The target is the bacterial TipAS antibiotic-recognition domain-containing protein.

Target sequence: MAATLKRAQQLLPAPARCSISTVATNQWAHVDKAQAHQDFQRLYGDLAPLIDHSEPSSPAVQQLIAQHYAIAARFYPASRQAYVGTALFYAENADMKAFHNAYHPRLVEFLGEAMFVYAHSKL

Starting minibinder: STEEEWRLIFEDIKSVEEVEEIVEEFYEVADAMYAEYKVMNPGPTPESIKRFPKDVKRLISEMMDALDEAKEALERQ

Modelled complex:
């Protein structure tokens, strides 16, 4: 356990993280990024109108989250924990939060809750 | 809080081996998260470039604390 945790902490060494950027770019070149961008935009446009009067667990929302997972899985087919980590990152990183909340002021929080529900029920 | 949310997702972990597998996966998840970030934020600023690794490191540190607590609970049972 301690050795595994220390290896994970080494994943993010000092501020000069050129290697992460380089590896991510090379390993993800197979993803059609323009298409992924458009698919996320469509999905968030479909999700935003539901937020004020639907539960994150509702069938309509969960069907959209299944589509969100399919888009994200083009990059990495995330486990339950990894998908939750993605949801948490969206909410904590100011750039990701601003991007999501441009669609609706509560989108990143609502999406994260819906992703939690999806992760526990399907992953 | 983020740490409390991690604890909720880890409540059903049944073995130390699962803890190790989760940690190994997050090595690859960080790379995927960066690729997603760039898809959603195609024009990063100097500040956002600094923010990304700092925020990912903080998230993973909180995950590690929650996993360590889960491992200690398993070992006491």
């Amino acid at each position: 356990m301690a050795a595994t945790l220390k290896r994970a902490q080494q994943l993010l060494p000092a501020p000069a993280r050129c290697s992460i950027s380089t590896v991510a770019t090379n390993q993800w070149a197979h993803v059609d990024k323009a298409q992924a961008h458009q698919d996320f935009q469509r999905l968030y446009g479909d999700l935003a109108p539901l937020i004020d009067h639907s539960e994150p667990s509702s069938p309509a929302v969960q069907q959209l989250i299944a589509q969100h997972y399919a888009i994200a899985a083009r990059f990495y087919p995330a486990s339950r924990q990894a998908y939750v980590g993605t949801a948490l990152f969206y909410a904590e990183n100011a750039d990701m939060k601003a991007f999501h909340n441009a669609y609706h002021p509560r989108l990143v929080e609502f999406l994260g809750e819906a992703m939690f529900v999806y992760a526990h029920s399907k992953l | 809080s983020t740490e409390e949310e991690w604890r909720l997702i880890f409540e059903d972990i049944k073995s130390v081996e699962e803890v190790e597998e989760i940690v190994e996966e997050f090595y690859e998840v960080a790379d995927a998260m960066y690729a997603e970030y760039k898809v959603m934020n195609p024009g990063p600023t100097p500040e956002s470039i600094k923010r990304f690794p700092k925020d990912v490191k903080r998230l993973i540190s909180e995950m590690m604390d929650a996993l360590d607590e889960a491992k200690e609970a398993l070992e006491r049972q």

All structures and changes in binding are predictions, not measurements.

Problem: In binder helix 3, Lys57 has no lasting target contact and Arg58 forms a salt bridge with target Glu92. What does p.Lys57Gln/p.Arg58Leu do?

Solution: It underperforms in silico, so the start remains the running best. The binder repositions and Gln57 meets target Leu12, but the Glu92 bridge disappears, as does binder Arg51's bridge to target Asp95. Lost charge pairing may be responsible.

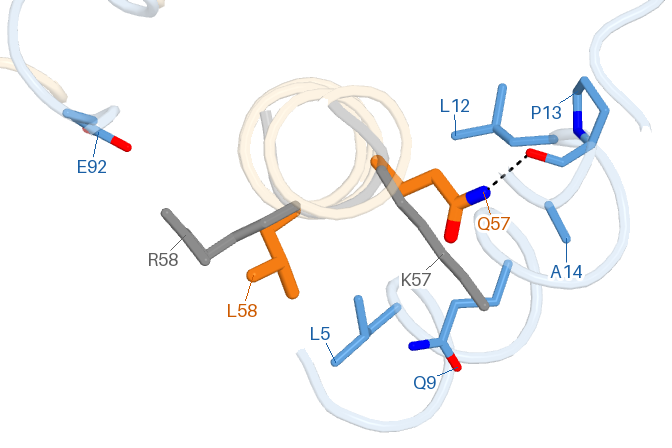
Substitutions p.Lys57Gln/p.Arg58Leu with target Leu12 and Glu92, showing old side chains in gray, new ones in orange and target residues in blue. Here and below, any dashes link polar atoms that lie close in one sampled model; a bond that most other predictions lack is treated as absent in the text.

Problem: How does p.Lys57Asp fare at that same unengaged position?

Solution: A large predicted gain makes it the running best. Asp57 only grazes target Ala16, which explains little. The binder resettles, making contacts with target Thr86 and His37, so the charge reversal may act indirectly.

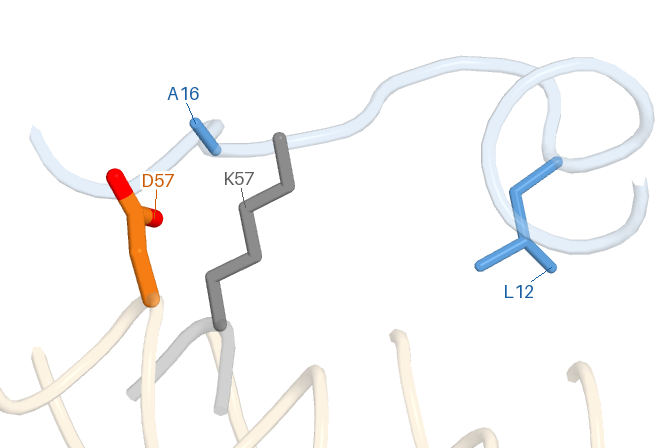
Substitution p.Lys57Asp with target Leu12 and Ala16.

Problem: Binder Trp6 (helix 1) rests on target Gly85 and Leu88, while binder Glu36 (helix 2) hydrogen-bonds to target His37 beside Phe40 and Phe75. What follows from p.Trp6Met/p.Glu36Leu?

Solution: The modelled interaction gets much weaker, and the pair is dropped. Met6 loses Gly85, and Leu36 keeps its aromatic neighbors but cannot hydrogen-bond. Either loss could matter.

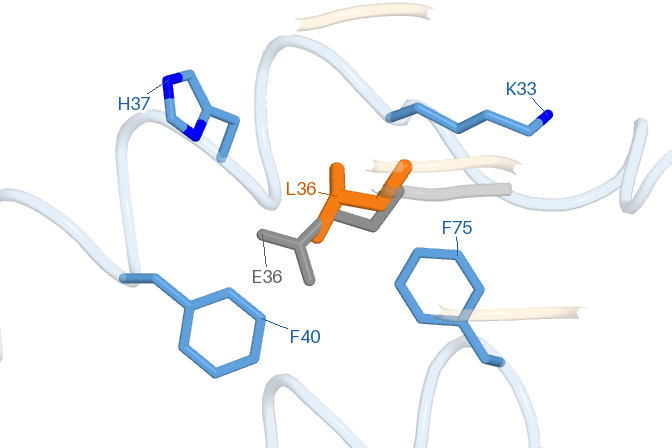
Substitution p.Glu36Leu with target Lys33, His37, Phe40 and Phe75.

Problem: Binder Thr2 (helix 1) hydrogen-bonds to target Glu92, and binder Glu25 (helix 2) to target Ser79's side chain and backbone. Does p.Thr2Lys/p.Glu25Tyr help?

Solution: It comes out far behind in the prediction and is discarded. Lys2 forms a salt bridge with Glu92, but Tyr25 merely brushes target Ser79 and Ala82. The missing hydrogen bonds probably outweigh the new bridge.

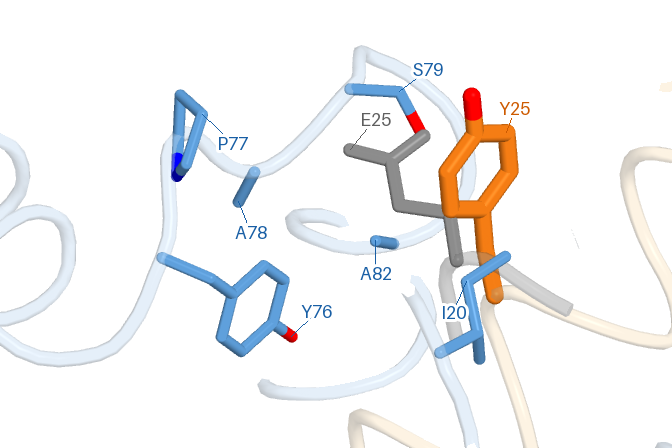
Substitution p.Glu25Tyr with target Tyr76, Ser79 and Ala82.

Problem: In binder helix 2, Val29 touches target Tyr76 and Tyr37 touches target Asp95. What is expected of p.Val29Trp/p.Tyr37Phe?

Solution: The pair is computed to be favorable and joins the running best. As the binder shifts, Trp29 spreads over target Ala82, Gly85, Thr86 and Phe89, hydrogen-bonding to Thr86 and the Ala82 backbone. Phe37 adds target Met96. Small target residues plausibly leave room for the indole, though neither substitution is tested alone.

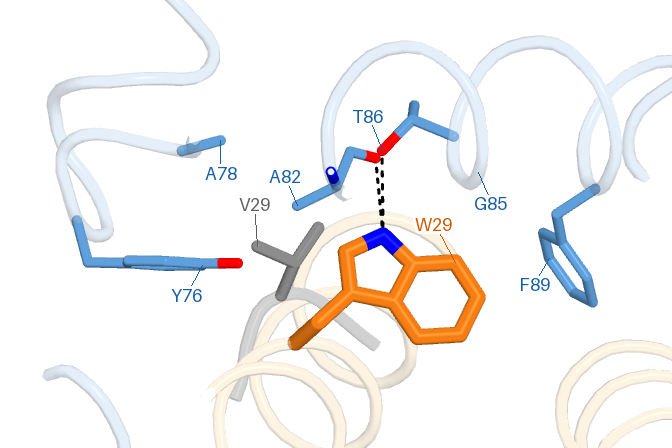
Substitution p.Val29Trp with target Ala82, Gly85, Thr86 and Phe89.

Problem: Binder Arg51 (helix 3) lies against target Ala94 and pairs with Asp95. What happens with p.Arg51Leu?

Solution: The result is a large predicted loss, so Arg51 stays. Leu51 makes no stable target contact. Shorter and uncharged, it cannot replace the salt bridge, the likely cause.

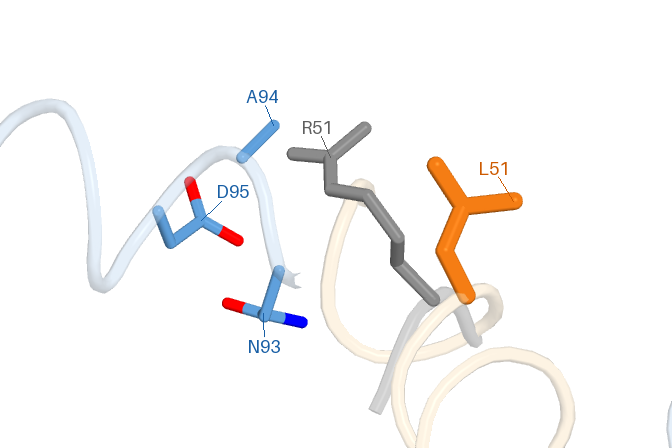
Substitution p.Arg51Leu with target Asn93, Ala94 and Asp95.

Problem: In binder helix 2, Asp31 hydrogen-bonds to target Thr25 and Trp28, and Met40 nestles among target Phe40, Tyr90, Met96, Phe99 and His100. How does p.Asp31Glu/p.Met40Asn compare?

Solution: Predicted binding is essentially unchanged, and the running best stands. Glu31 only skims target Gln27 and Trp28. Asn40 gives up most of the pocket but keeps Phe99 and hydrogen-bonds to target His37, perhaps compensating.

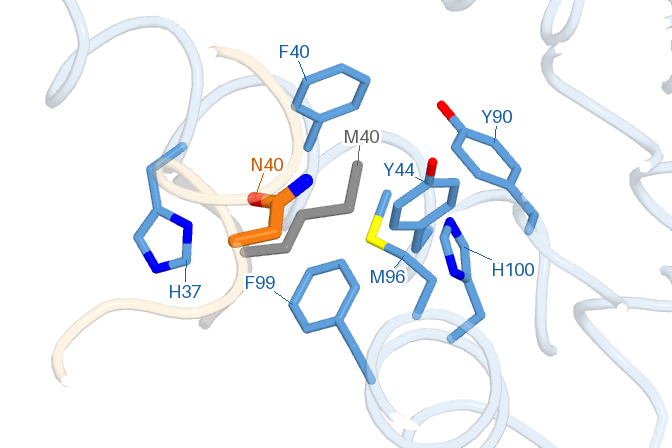
Substitution p.Met40Asn with target His37, Phe40, Met96 and Phe99.

Problem: Binder Ile9 (helix 1) contacts target Arg80, Gln81, Val84 and His120, and binder Tyr27 (helix 2) contacts target Leu5 and Ala8. What about p.Ile9Val/p.Tyr27Met?

Solution: The prediction is about level, and neither is kept. Val9 retains Gln81 and Val84, while Met27 moves to target Ile20. Both sites may tolerate other hydrophobic side chains.

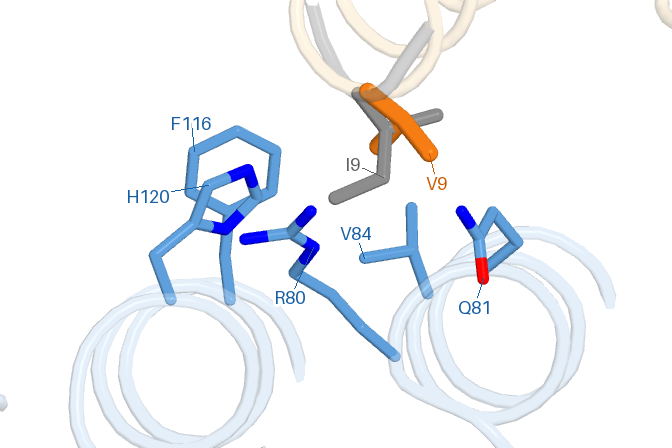
Substitution p.Ile9Val with target Arg80, Gln81, Val84 and His120.

Problem: In binder helix 3, Met63 has no persistent target partner, while Met64 meets target Arg7, Ala8 and Leu11. What does p.Met63Ala/p.Met64Phe bring?

Solution: It outperforms the running best in silico and replaces it. Ala63 remains out of contact. Phe64 loses a backbone hydrogen bond to Arg7 but extends its packing to target Thr4. The ring may cover this helix better, although Ala63 could contribute indirectly.

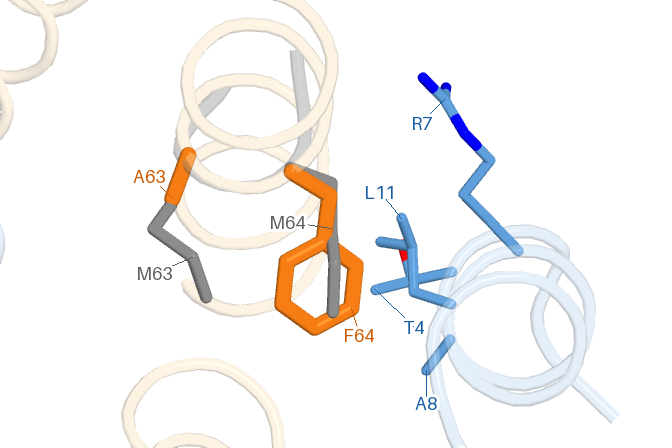
Substitutions p.Met63Ala/p.Met64Phe with target Thr4, Arg7, Ala8 and Leu11.

Problem: Binder Tyr27 lies on target Leu5 and Ala8, and binder Asp31 hydrogen-bonds to target Trp28. How does p.Tyr27Glu/p.Asp31Glu do?

Solution: It is computed to be unfavorable and is set aside. Glu27 keeps only Leu5, and Glu31 loses the hydrogen bonding. Since Glu31 appeared in a neutral step, suspicion falls on putting charge against a nonpolar patch at position 27.

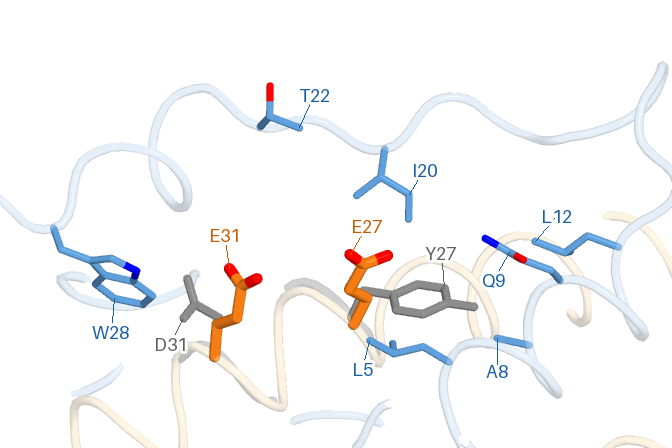
Substitutions p.Tyr27Glu/p.Asp31Glu with target Leu5, Ala8 and Trp28.

Problem: Binder Met40 occupies its aromatic pocket, and binder Leu59 (helix 3) contacts target Leu88, Phe89 and Glu92. What is the effect of p.Met40Asn/p.Leu59Phe?

Solution: The modelled interaction gets weaker, so neither is adopted. Asn40 again trades packing for a hydrogen bond to target His37. Phe59 adds target Gly85, but binder Trp6 and Ile9 lose contacts. Given the earlier neutral step with Asn40, crowding by Phe59 is plausible.

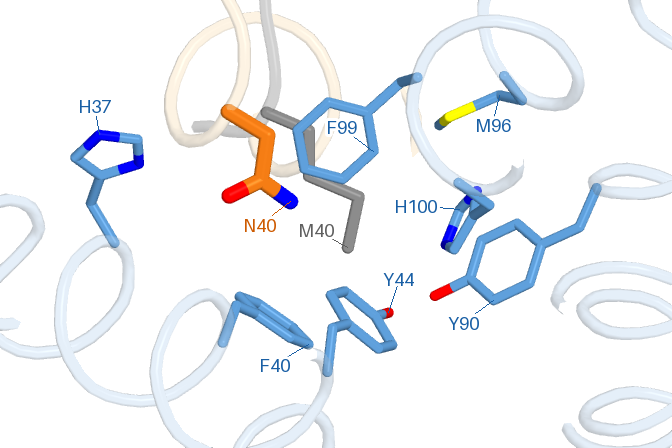
Substitution p.Met40Asn with target His37, Phe40, Tyr44 and Phe99.

Problem: In binder helix 2, Phe37 touches target Asp95 and Met96, and Val39 fits among target Lys33, Ala36, His37 and Phe40. Where does p.Phe37Lys/p.Val39Trp land?

Solution: Far behind in the prediction, leaving the running best intact. Lys37 finds no lasting partner. Trp39 keeps a backbone hydrogen bond to His37 but leans on target Lys33 and Ala34, suggesting it is too large for the niche. Either substitution may be costly.

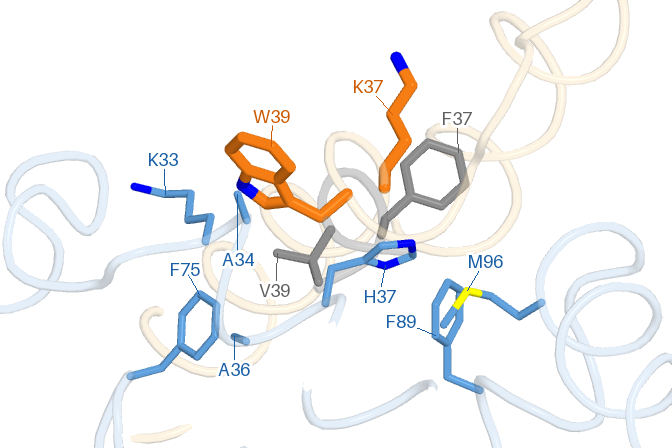
Substitutions p.Phe37Lys/p.Val39Trp with target Lys33, Ala34, His37 and Met96.

Problem: Binder Glu36 now touches target Phe75 and hydrogen-bonds to Tyr90, with binder Leu59 still on target Leu88, Phe89 and Glu92. What comes of p.Glu36Gln/p.Leu59Phe?

Solution: A predicted loss, and the pair is rejected. Gln36 preserves the Tyr90 bond and Phe59 reaches target Gly85, which binder Trp29 leaves. The rings may compete for space, though Glu36's lost charge could also matter.

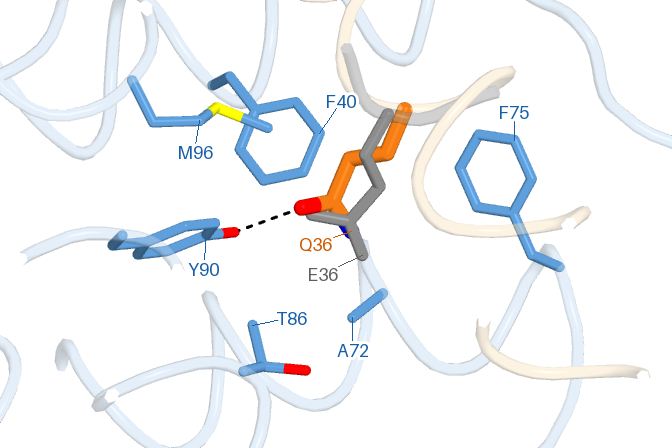
Substitution p.Glu36Gln with target Phe40, Phe75 and Tyr90.

Problem: Binder Glu24 (helix 2) touches target Leu12, and Leu59 sits as before. How does p.Glu24Ala/p.Leu59Phe perform?

Solution: It underperforms in silico and is not retained. Ala24 only brushes target Ile20. Phe59 keeps leucine's partners, while binder Ile9 and Asp12 lose target Arg80. Every Phe59 variant falls behind and separates Ile9 from Arg80, implicating the ring without isolating it.

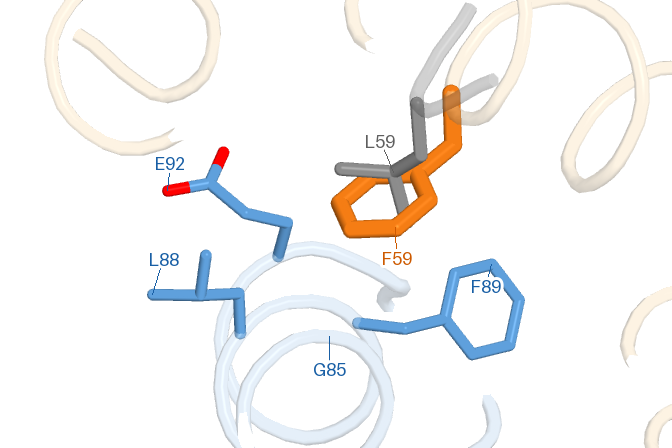
Substitution p.Leu59Phe with target Gly85, Leu88, Phe89 and Glu92.

Problem: Binder Asp12, in a loop, forms a salt bridge with target Arg80, and binder Glu25 hydrogen-bonds to target Tyr76 and Ser79. What does p.Asp12Trp/p.Glu25Tyr yield?

Solution: It is computed to be strongly unfavorable and is abandoned. The binder cannot be placed reliably, so its new contacts are unknown. Removing both polar anchors is a possible explanation.

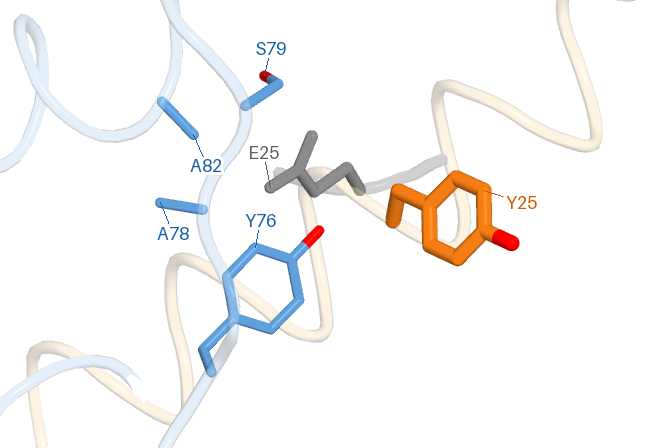
Substitution p.Glu25Tyr with target Tyr76, Ser79 and Ala82.

Problem: With binder Glu25 bonded to target Tyr76 and Ser79, what does p.Glu25Phe do alone?

Solution: The modelled interaction gets much weaker, and Glu25 stays. Phe25 lies against target Tyr76, Gln81 and Ala82 without hydrogen bonds. As with both Tyr25 variants, aromatic bulk seems a poor replacement for a carboxylate accepting bonds from this loop.

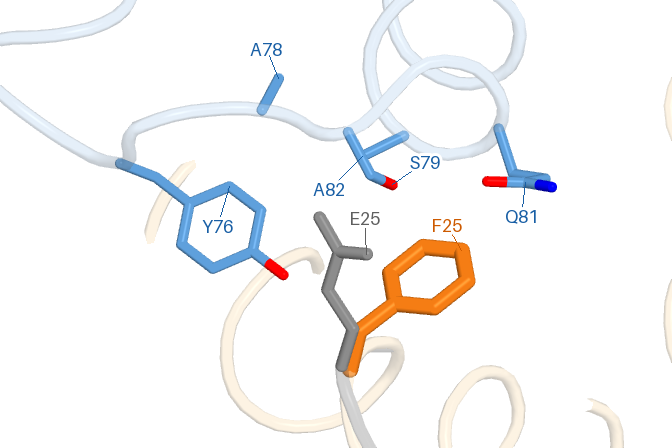
Substitution p.Glu25Phe with target Tyr76, Ser79, Gln81 and Ala82.

The overall best carries p.Val29Trp/p.Tyr37Phe/p.Lys57Asp/p.Met63Ala/p.Met64Phe. It comes out far ahead of the start in the prediction, with a confidently modelled interface.

Final sequence: STEEEWRLIFEDIKSVEEVEEIVEEFYEWADAMYAEFKVMNPGPTPESIKRFPKDVDRLISEAFDALDEAKEALERQ

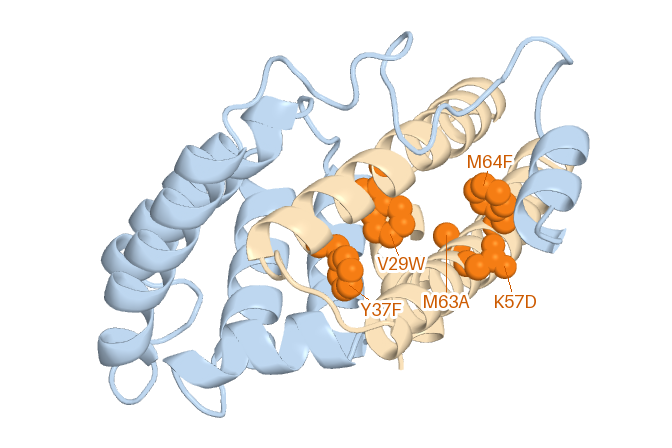
The final complex, with the target pale blue, the binder pale orange and side chains that differ from the start as orange spheres.

The predictions favor a binder that combines polar anchors with well-fitted hydrophobic side chains. Single substitutions give the clearest support: binder Glu25 for target Tyr76 and Ser79, binder Arg51 for target Asp95, and aspartate over lysine at binder position 57, which ends up hydrogen-bonded to target Thr4.

Paired substitutions suggest binder Trp29 over target Ala82 to Phe89, binder Phe37 beside target Met96, and binder Phe64 along the target's first helix. They also support keeping the salt bridges from binder Asp12 and Arg58 to target Arg80 and Glu92, along with binder Trp6, hydrogen-bonding Glu36 and compact Val39. Binder Met40 fills the aromatic pocket, though asparagine there appears tolerable in one pairing.

The predictions argue against aromatics at binder position 25 and losing the charge at 51 and, less certainly, against charge at 27 or 37 and extra bulk at 39 or 59.